The target was the TonB C-terminal domain-containing protein from Abyssibacter.

Target sequence: MRRAGLIAVLAAGLAGCATSSEPLAEPVAVAPEPQTVPDVFPPLPVIDTQPLVRIAPLYPRAEARDGQQGCVSTVVLVEADGRVSAVRTVDAKPPETFESSAAKALHKWKFKPAAQRGWQPQTLHYTLSGASDQAPTCRNDWSVAELIERTGLEISE

Starting minibinder: QRIRQKRRNSQEGLRKAAEFRELFRRIGEAKRRGDDALAEKLLDEGYEPFNRYYQEYIPPREPQ

In silico complex, binder last:
Amino acid sequence: MRRAGLIAVLAAGLAGCATSSEPLAEPVAVAPEPQTVPDVFPPLPVIDTQPLVRIAPLYPRAEARDGQQGCVSTVVLVEADGRVSAVRTVDAKPPETFESSAAKALHKWKFKPAAQRGWQPQTLHYTLSGASDQAPTCRNDWSVAELIERTGLEISE
Amino acid sequence: QRIRQKRRNSQEGLRKAAEFRELFRRIGEAKRRGDDALAEKLLDEGYEPFNRYYQEYIPPREPQ
Repeated sequence: MRRAGLIAVLAAGLAGCATSSEPLAEPVAVAPEPQTVPDVFPPLPVIDTQPLVRIAPLYPRAEARDGQQGCVSTVVLVEADGRVSAVRTVDAKPPETFESSAAKALHKWKFKPAAQRGWQPQTLHYTLSGASDQAPTCRNDWSVAELIERTGLEISE
Repeated sequence: QRIRQKRRNSQEGLRKAAEFRELFRRIGEAKRRGDDALAEKLLDEGYEPFNRYYQEYIPPREPQ
């Protein structure tokens, strides 16, 4: 019977591939971006590098209003190219106050490239009106054992 | 090529440090006497300039 004309219509259908429909093959959900899982790191050393770019933290508004000063001692994970990929708090005075501000700033820092990635101690101080000798101070001279104890990180020598 | 901080001991830096010390003294005084409206007004006016100052005049690095 004539209804076997399936072949003829096929040729016409190619033009209708509706290629006008734009690539909505955009990945709708990006597969989980490979980001450092915050609480899983391989054993990494403390490295001796130095910042090339420092960004001062924003002073949090409530603490500025209240005259609250403080400090945060951290280790930052410095990638071999000098990027900061993670920040962990070692100490904070007062606790639960300035850490978020410090971490936000430290993530914008850049360090001198190094032979391998590793942890680098960094301490930020929060003072009002410049150099106040009444502000809390945080140390930066932590031993590997102290860093492991305070952060739970696997830090190699 | 690095971004360089302004010196905290420049004349501009010293003037701004004194300005913000006075700002926070006034805020503290207002709060201590219970004038929360004045304290909040002072902070509203001074907070953004303070953070700009704070970000521009981070402590100098030790000489290499």

All structures and outcomes here were computed, by predicting and comparing complexes, and none was measured.

## Candidate 1: F50→H

The starting minibinder served as the first template, meaning the best design so far. Its F50, on helix 3, rested against target Y59 and L128. The predicted binding verdict on F50→H was much worsened.

The variant could not be placed reliably on the target. Histidine kept a flat ring but was smaller and more polar, so it probably made a poor partner for these two hydrophobic side chains. The template kept F50.

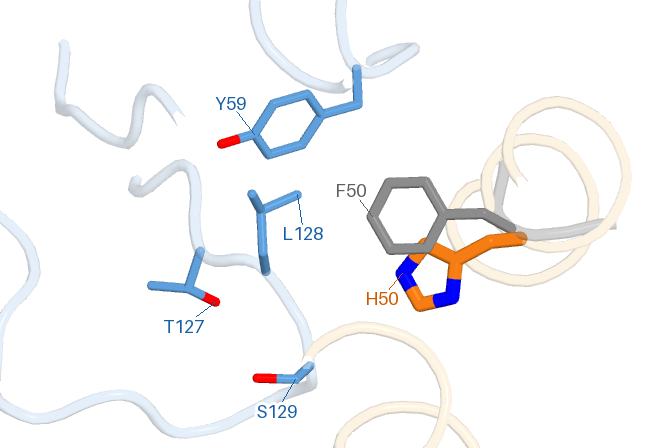
Binder swap F50→H laid onto the template's pose, with the old side chain gray, the new one orange, and target Y59, T127, L128 and S129 blue. These views use one predicted model apiece and draw its polar contacts as dashes; the text counts only contacts that most of the models share.

## Candidate 2: K31→E

Binder K31, on helix 2, lay against target D66 and formed a salt bridge with it, while also sitting near the like charge of target R65. The K31→E variant was predicted to lose affinity for the target.

No dependable pose emerged. Reversing the charge might have eased repulsion from R65, but it also traded an attraction to D66 for two acids side by side, which seemingly mattered more. K31 stayed.

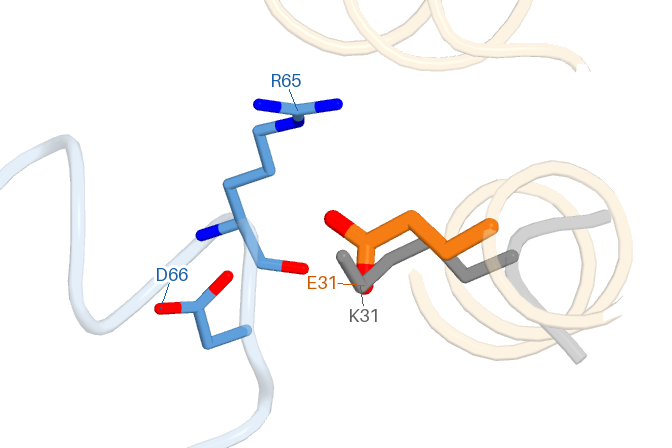
Binder swap K31→E with target R65 and D66.

## Candidate 3: R8→Y

Binder R8, on helix 1, had no consistent contact with the target. By the prediction, R8→Y was likely an improvement.

The tyrosine had no steady partner at this stage either, although the binder shifted on the target. The contacts did not explain the gain. The variant became the template.

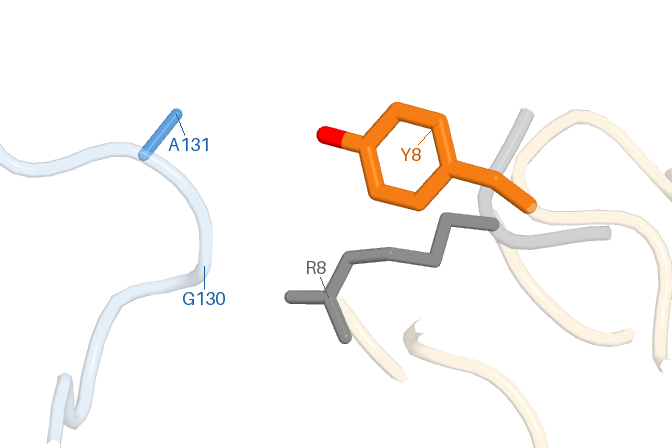
Binder swap R8→Y with target G130 and A131.

## Candidate 4: E40→Q

Binder E40, on helix 3, formed a salt bridge with target R61. In the E40→Q variant, modelled recognition of the target was far poorer than in the template.

The predicted complex was too uncertain to show new contacts. Glutamine had nearly the shape of glutamate and could still form hydrogen bonds, so the result suggested that the negative charge itself was needed opposite this arginine. The swap was dropped.

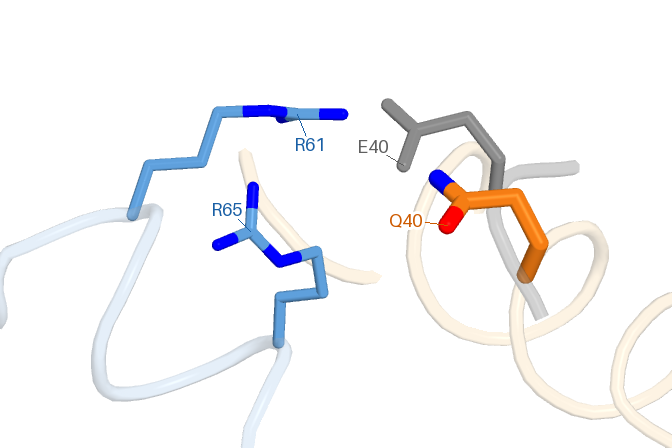
Binder swap E40→Q with target R61 and R65.

## Candidate 5: F50→I

This swap put a branched aliphatic side chain in place of the binder ring that lay on target Y59 and L128. The computed verdict on binding for F50→I was sharply worsened.

The binder had no convincing placement. Since isoleucine was thoroughly nonpolar, hydrophobicity alone appeared insufficient here, and the reach and flat face of phenylalanine probably counted too. The template was unchanged.

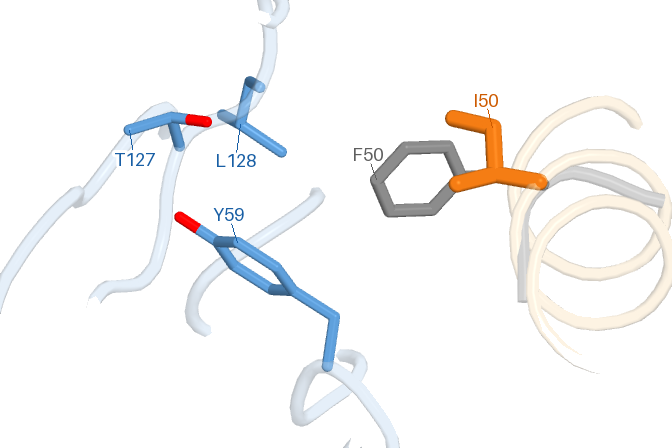
Binder swap F50→I with target Y59, T127 and L128.

## Candidate 6: Y54→R

Binder Y54, on helix 3, only grazed target T127, L128 and S129. The Y54→R variant was predicted to gain affinity for the target.

The new arginine hydrogen-bonded to the backbone of target P57 and lay against target Y59. The pose shifted, and binder I58 came into contact with target R54. A long, flexible side chain tipped with hydrogen-bond donors could plausibly reach a backbone carbonyl that the rigid tyrosine had missed. The template now carried R8→Y + Y54→R.

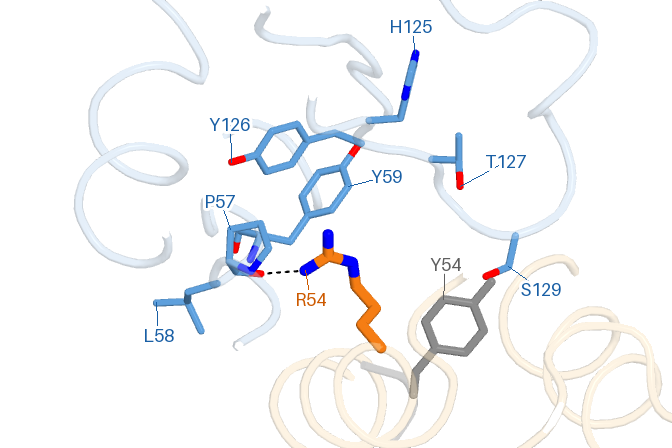
Binder swap Y54→R with target residues including P57, Y59, T127 and S129.

## Candidate 7: F20→V + R54→M

Binder F20, on helix 2, brushed target L128, while binder R54 bonded to the backbone of target P57 and leaned on Y59. As modelled, F20→V + R54→M was likely a major setback.

No trustworthy pose was found. Methionine could not donate the arginine's hydrogen bond, and the smaller, branched valine may have supported helix 2 less well. Neither swap was tried alone, so the loss could not be assigned to one of them. Both were discarded.

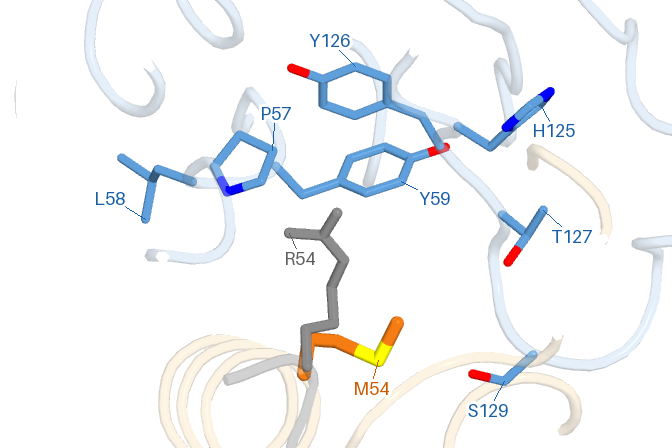
Binder swap R54→M with target residues including P57, Y59 and H125.

## Candidate 8: L43→E

Binder L43, on helix 3, nestled against target R61 and R65. In the L43→E variant, predicted recognition of the target fell far below that of the template.

The binding mode was left unresolved. An acid beside two arginines might have seemed a good match, but each arginine also had a hydrocarbon stem. Leucine probably covered that nonpolar surface, where a carboxylate would have been costly to bury. L43 was retained.

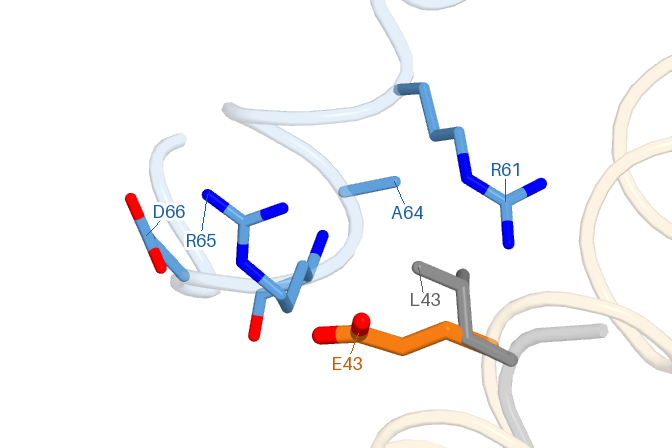
Binder swap L43→E with target R61, A64, R65 and D66.

## Candidate 9: R61→Y

The binder's own R61, in the loop after helix 3, made only glancing contact with target R54. The predicted binding verdict on R61→Y was about steady.

Tyrosine skimmed target R54, T123, L124 and H125. Elsewhere, binder Y47 lost its contact with target A64, and binder I58 lost its contact with target R54. The light new touches may have been offset by those losses. The swap was not carried forward.

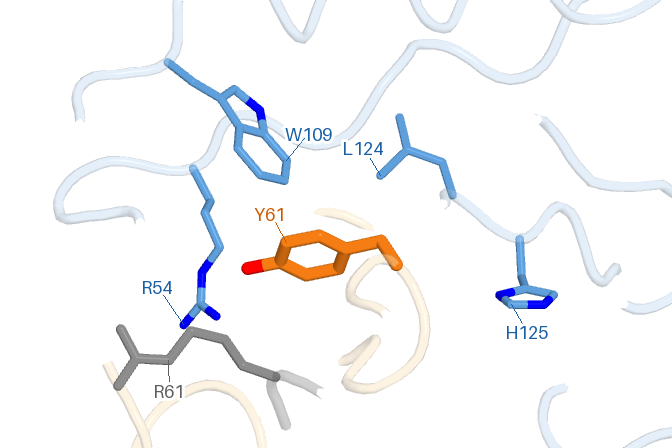
Binder swap R61→Y with target R54, W109, L124 and H125.

## Candidate 10: F20→Y

This swap added a hydroxyl to binder F20, whose ring just reached target L128. The F20→Y variant was expected to keep roughly the affinity of the template.

Tyrosine touched L128 just as lightly, and binder Q55 picked up a contact with target I55. The position seemed to lie at the rim of the interface, with room for a hydroxyl but little use for one. The template kept F20.

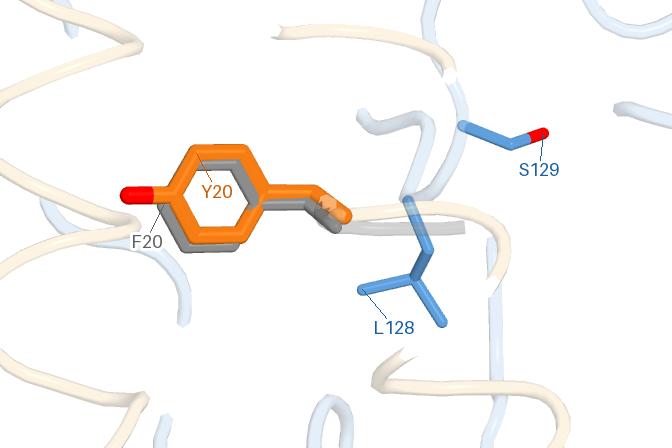
Binder swap F20→Y with target L128 and S129.

## Candidate 11: F50→D + R61→W

Binder F50 sat against target Y59 and L128, and binder R61 grazed target R54. The computation indicated that F50→D + R61→W was likely a severe setback.

The variant had no reliable placement. A short, charged aspartate was ill suited to a hydrophobic patch, and the earlier histidine and isoleucine variants made position 50 the natural suspect. The tryptophan's share was not isolated, however. Neither swap was kept.

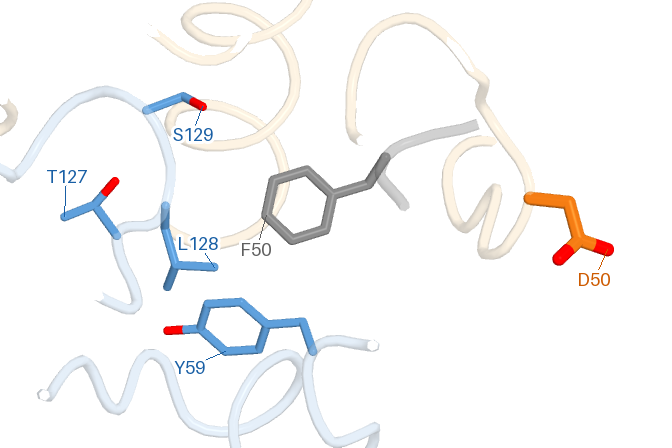
Binder swap F50→D with target Y59, T127, L128 and S129.

## Candidate 12: F24→Y

Binder F24, on helix 2, pressed against target A64 and L128. In the F24→Y variant, computed recognition of the target was much poorer than in the template.

With only a hydroxyl added, the pose became uncertain. Unlike position 20, this ring probably occupied a snug nonpolar site, where the extra group would have clashed or been buried without a hydrogen-bond partner. F24 remained.

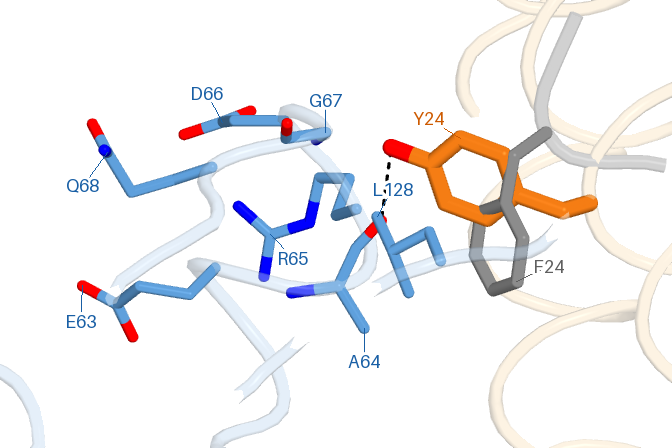
Binder swap F24→Y with target residues including A64, D66, Q68 and L128.

## Candidate 13: I3→D + Q64→L

Binder I3, on helix 1, had no lasting contact with the target, and the binder's last residue, Q64, hydrogen-bonded to target N140. The modelled binding verdict on I3→D + Q64→L was essentially steady.

D3 likewise found no partner. L64 gave up the hydrogen bond and brushed target C138 and D141, while binder I58 came away from target R54. Both ends of the binder appeared tolerant, though opposing effects could have cancelled. The template stayed as it was.

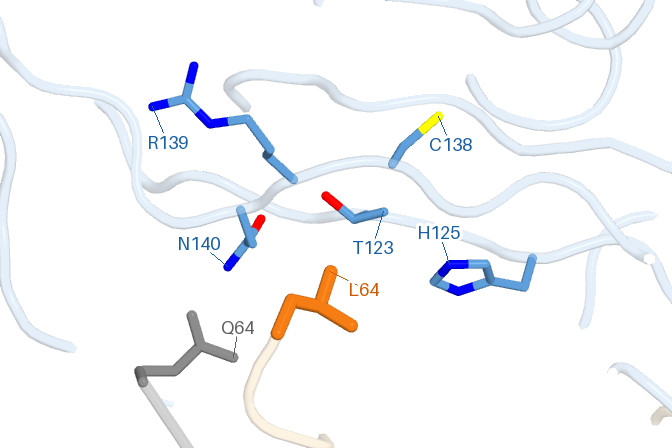
Binder swap Q64→L with target T123, H125, C138, R139 and N140.

## Candidate 14: Q55→Y

Binder Q55, on helix 3, lay against target A56 and hydrogen-bonded to its backbone. The Q55→Y variant was expected to lose affinity for the target.

Tyrosine preserved the packing against A56 but not the hydrogen bond. This stretch of target backbone was apparently better served by a well-placed amide than by a bulky ring. Q55 was retained.

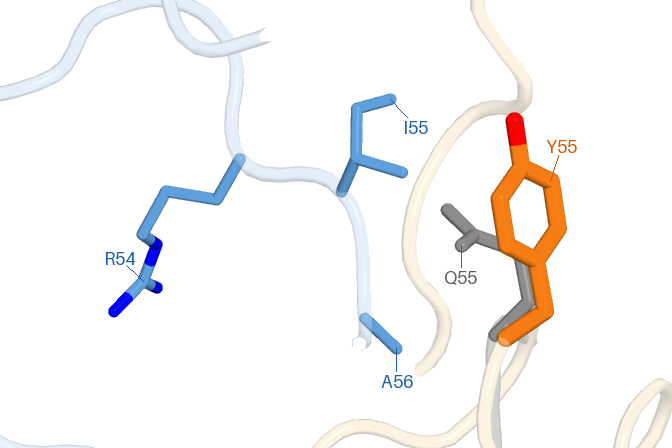
Binder swap Q55→Y with target R54, I55 and A56.

## Candidate 15: Y47→M + R61→D

Binder Y47, on helix 3, hydrogen-bonded to the backbone of target Y59 and R61 and rested on target R61 and A64. Binder R61 lightly touched target R54. By the prediction, Y47→M + R61→D was likely an improvement.

M47 gave up the hydrogen bonds but fitted against target Y59, R61 and A64. Binder D61 formed a salt bridge with target R54 and lay against target W109. Elsewhere, binder L43 reached target A64, binder Q55 bonded to the backbone of target R54, and binder P60 met target W109, while binder I58 lost contact with target R54.

Replacing a like charge with an opposite one may have anchored the binder's loop, and flexible methionine may have followed the target's surface more closely. Neither swap could be credited separately, and both entered the template.

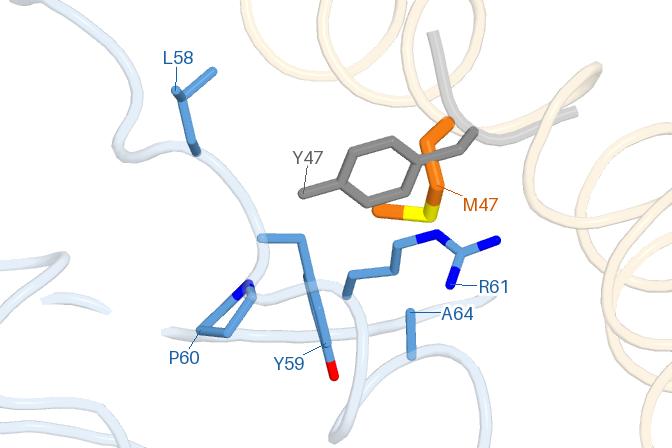
Binder swap Y47→M with target L58, Y59, P60, R61 and A64.

## Candidate 16: K41→R

Binder K41, on helix 3, made no regular contact with the target. In the K41→R variant, predicted recognition of the target was about equal to that of the template.

Arginine did not engage the target either. Exchanging one positive side chain for another outside the contact surface presumably changed little, and the template kept K41.

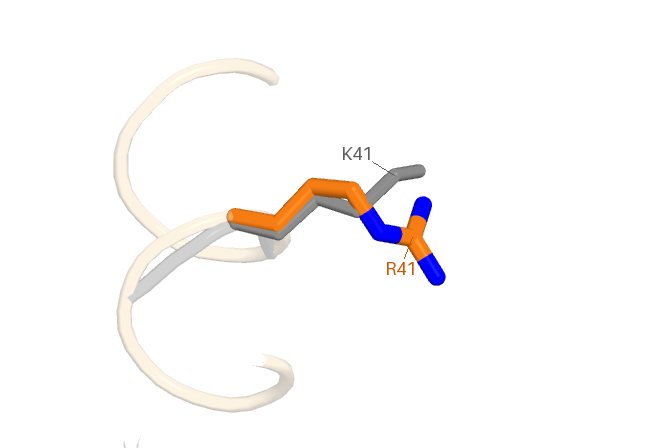
Binder swap K41→R, with no target residue near enough to be drawn.

## Candidate 17: L43→D + E62→K

Binder L43 now lay against target R61, A64 and R65, and the backbone of binder E62, in the terminal loop, hydrogen-bonded to target H125. The predicted binding verdict on L43→D + E62→K was greatly worsened.

No credible pose was obtained. The result echoed L43→E and fitted the idea that position 43 needed a nonpolar side chain. Lysine could in principle have kept the backbone bond at position 62, but harm from the charge reversal was not excluded. Both swaps were dropped.

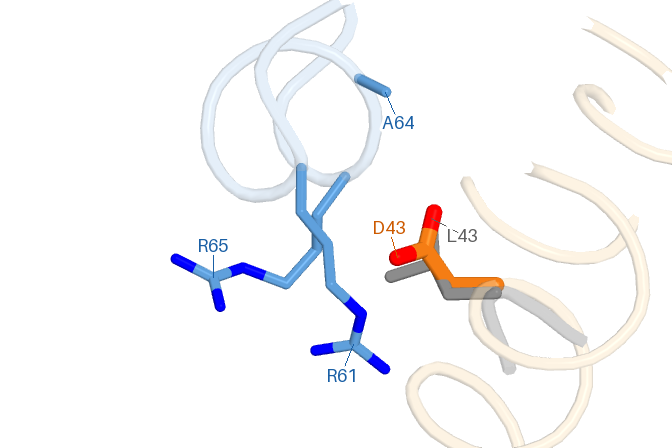
Binder swap L43→D with target R61, A64 and R65.

## The final design

The best design was candidate 15, which carried R8→Y + Y47→M + Y54→R + R61→D. It was predicted to bind far better than the start, with a confidently modelled interface.

Final sequence: QRIRQKRYNSQEGLRKAAEFRELFRRIGEAKRRGDDALAEKLLDEGMEPFNRYRQEYIPPDEPQ

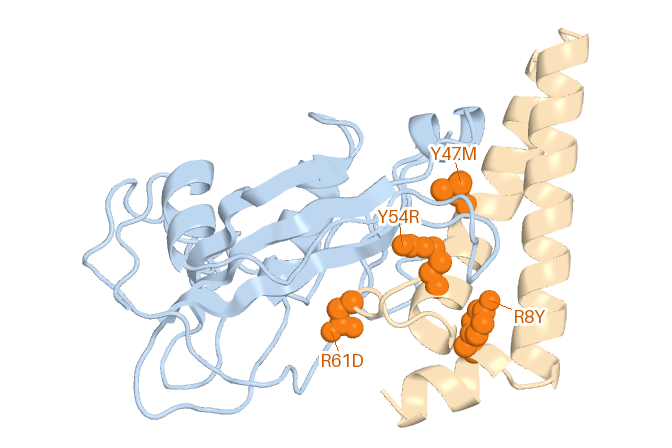
The whole final complex, with the target pale blue, the binder pale orange, and the side chains that differ from the start as orange spheres.

## What the predictions favored

The predictions favored a closely fitted nonpolar center: phenylalanines at binder positions 24 and 50 against the patch formed by target Y59, A64 and L128, and leucine at 43 against target R61, A64 and R65. Methionine fitted at 47, though it was tried only together with binder D61.

Around that center they favored complementary charges. Binder E40 paired with target R61 and R65, binder K31 with target D66, and binder D61 with target R54. Binder D44, never varied, also paired with target R61.

They also favored side chains able to hydrogen-bond to the target's backbone. In the final model, arginine at binder position 54 reached target P57 and H125, glutamine at 55 reached target R54 and A56, and the unvaried binder N51 reached target Y59. Tyrosine was preferred at binder position 8, where it ended up against target G130 and A131.

The swaps to avoid, by these predictions, were a smaller or more polar residue at binder position 50, a hydroxyl on the ring at 24, an acid at 31 or 43, loss of the charge at 40, and tyrosine in place of the amide at 55.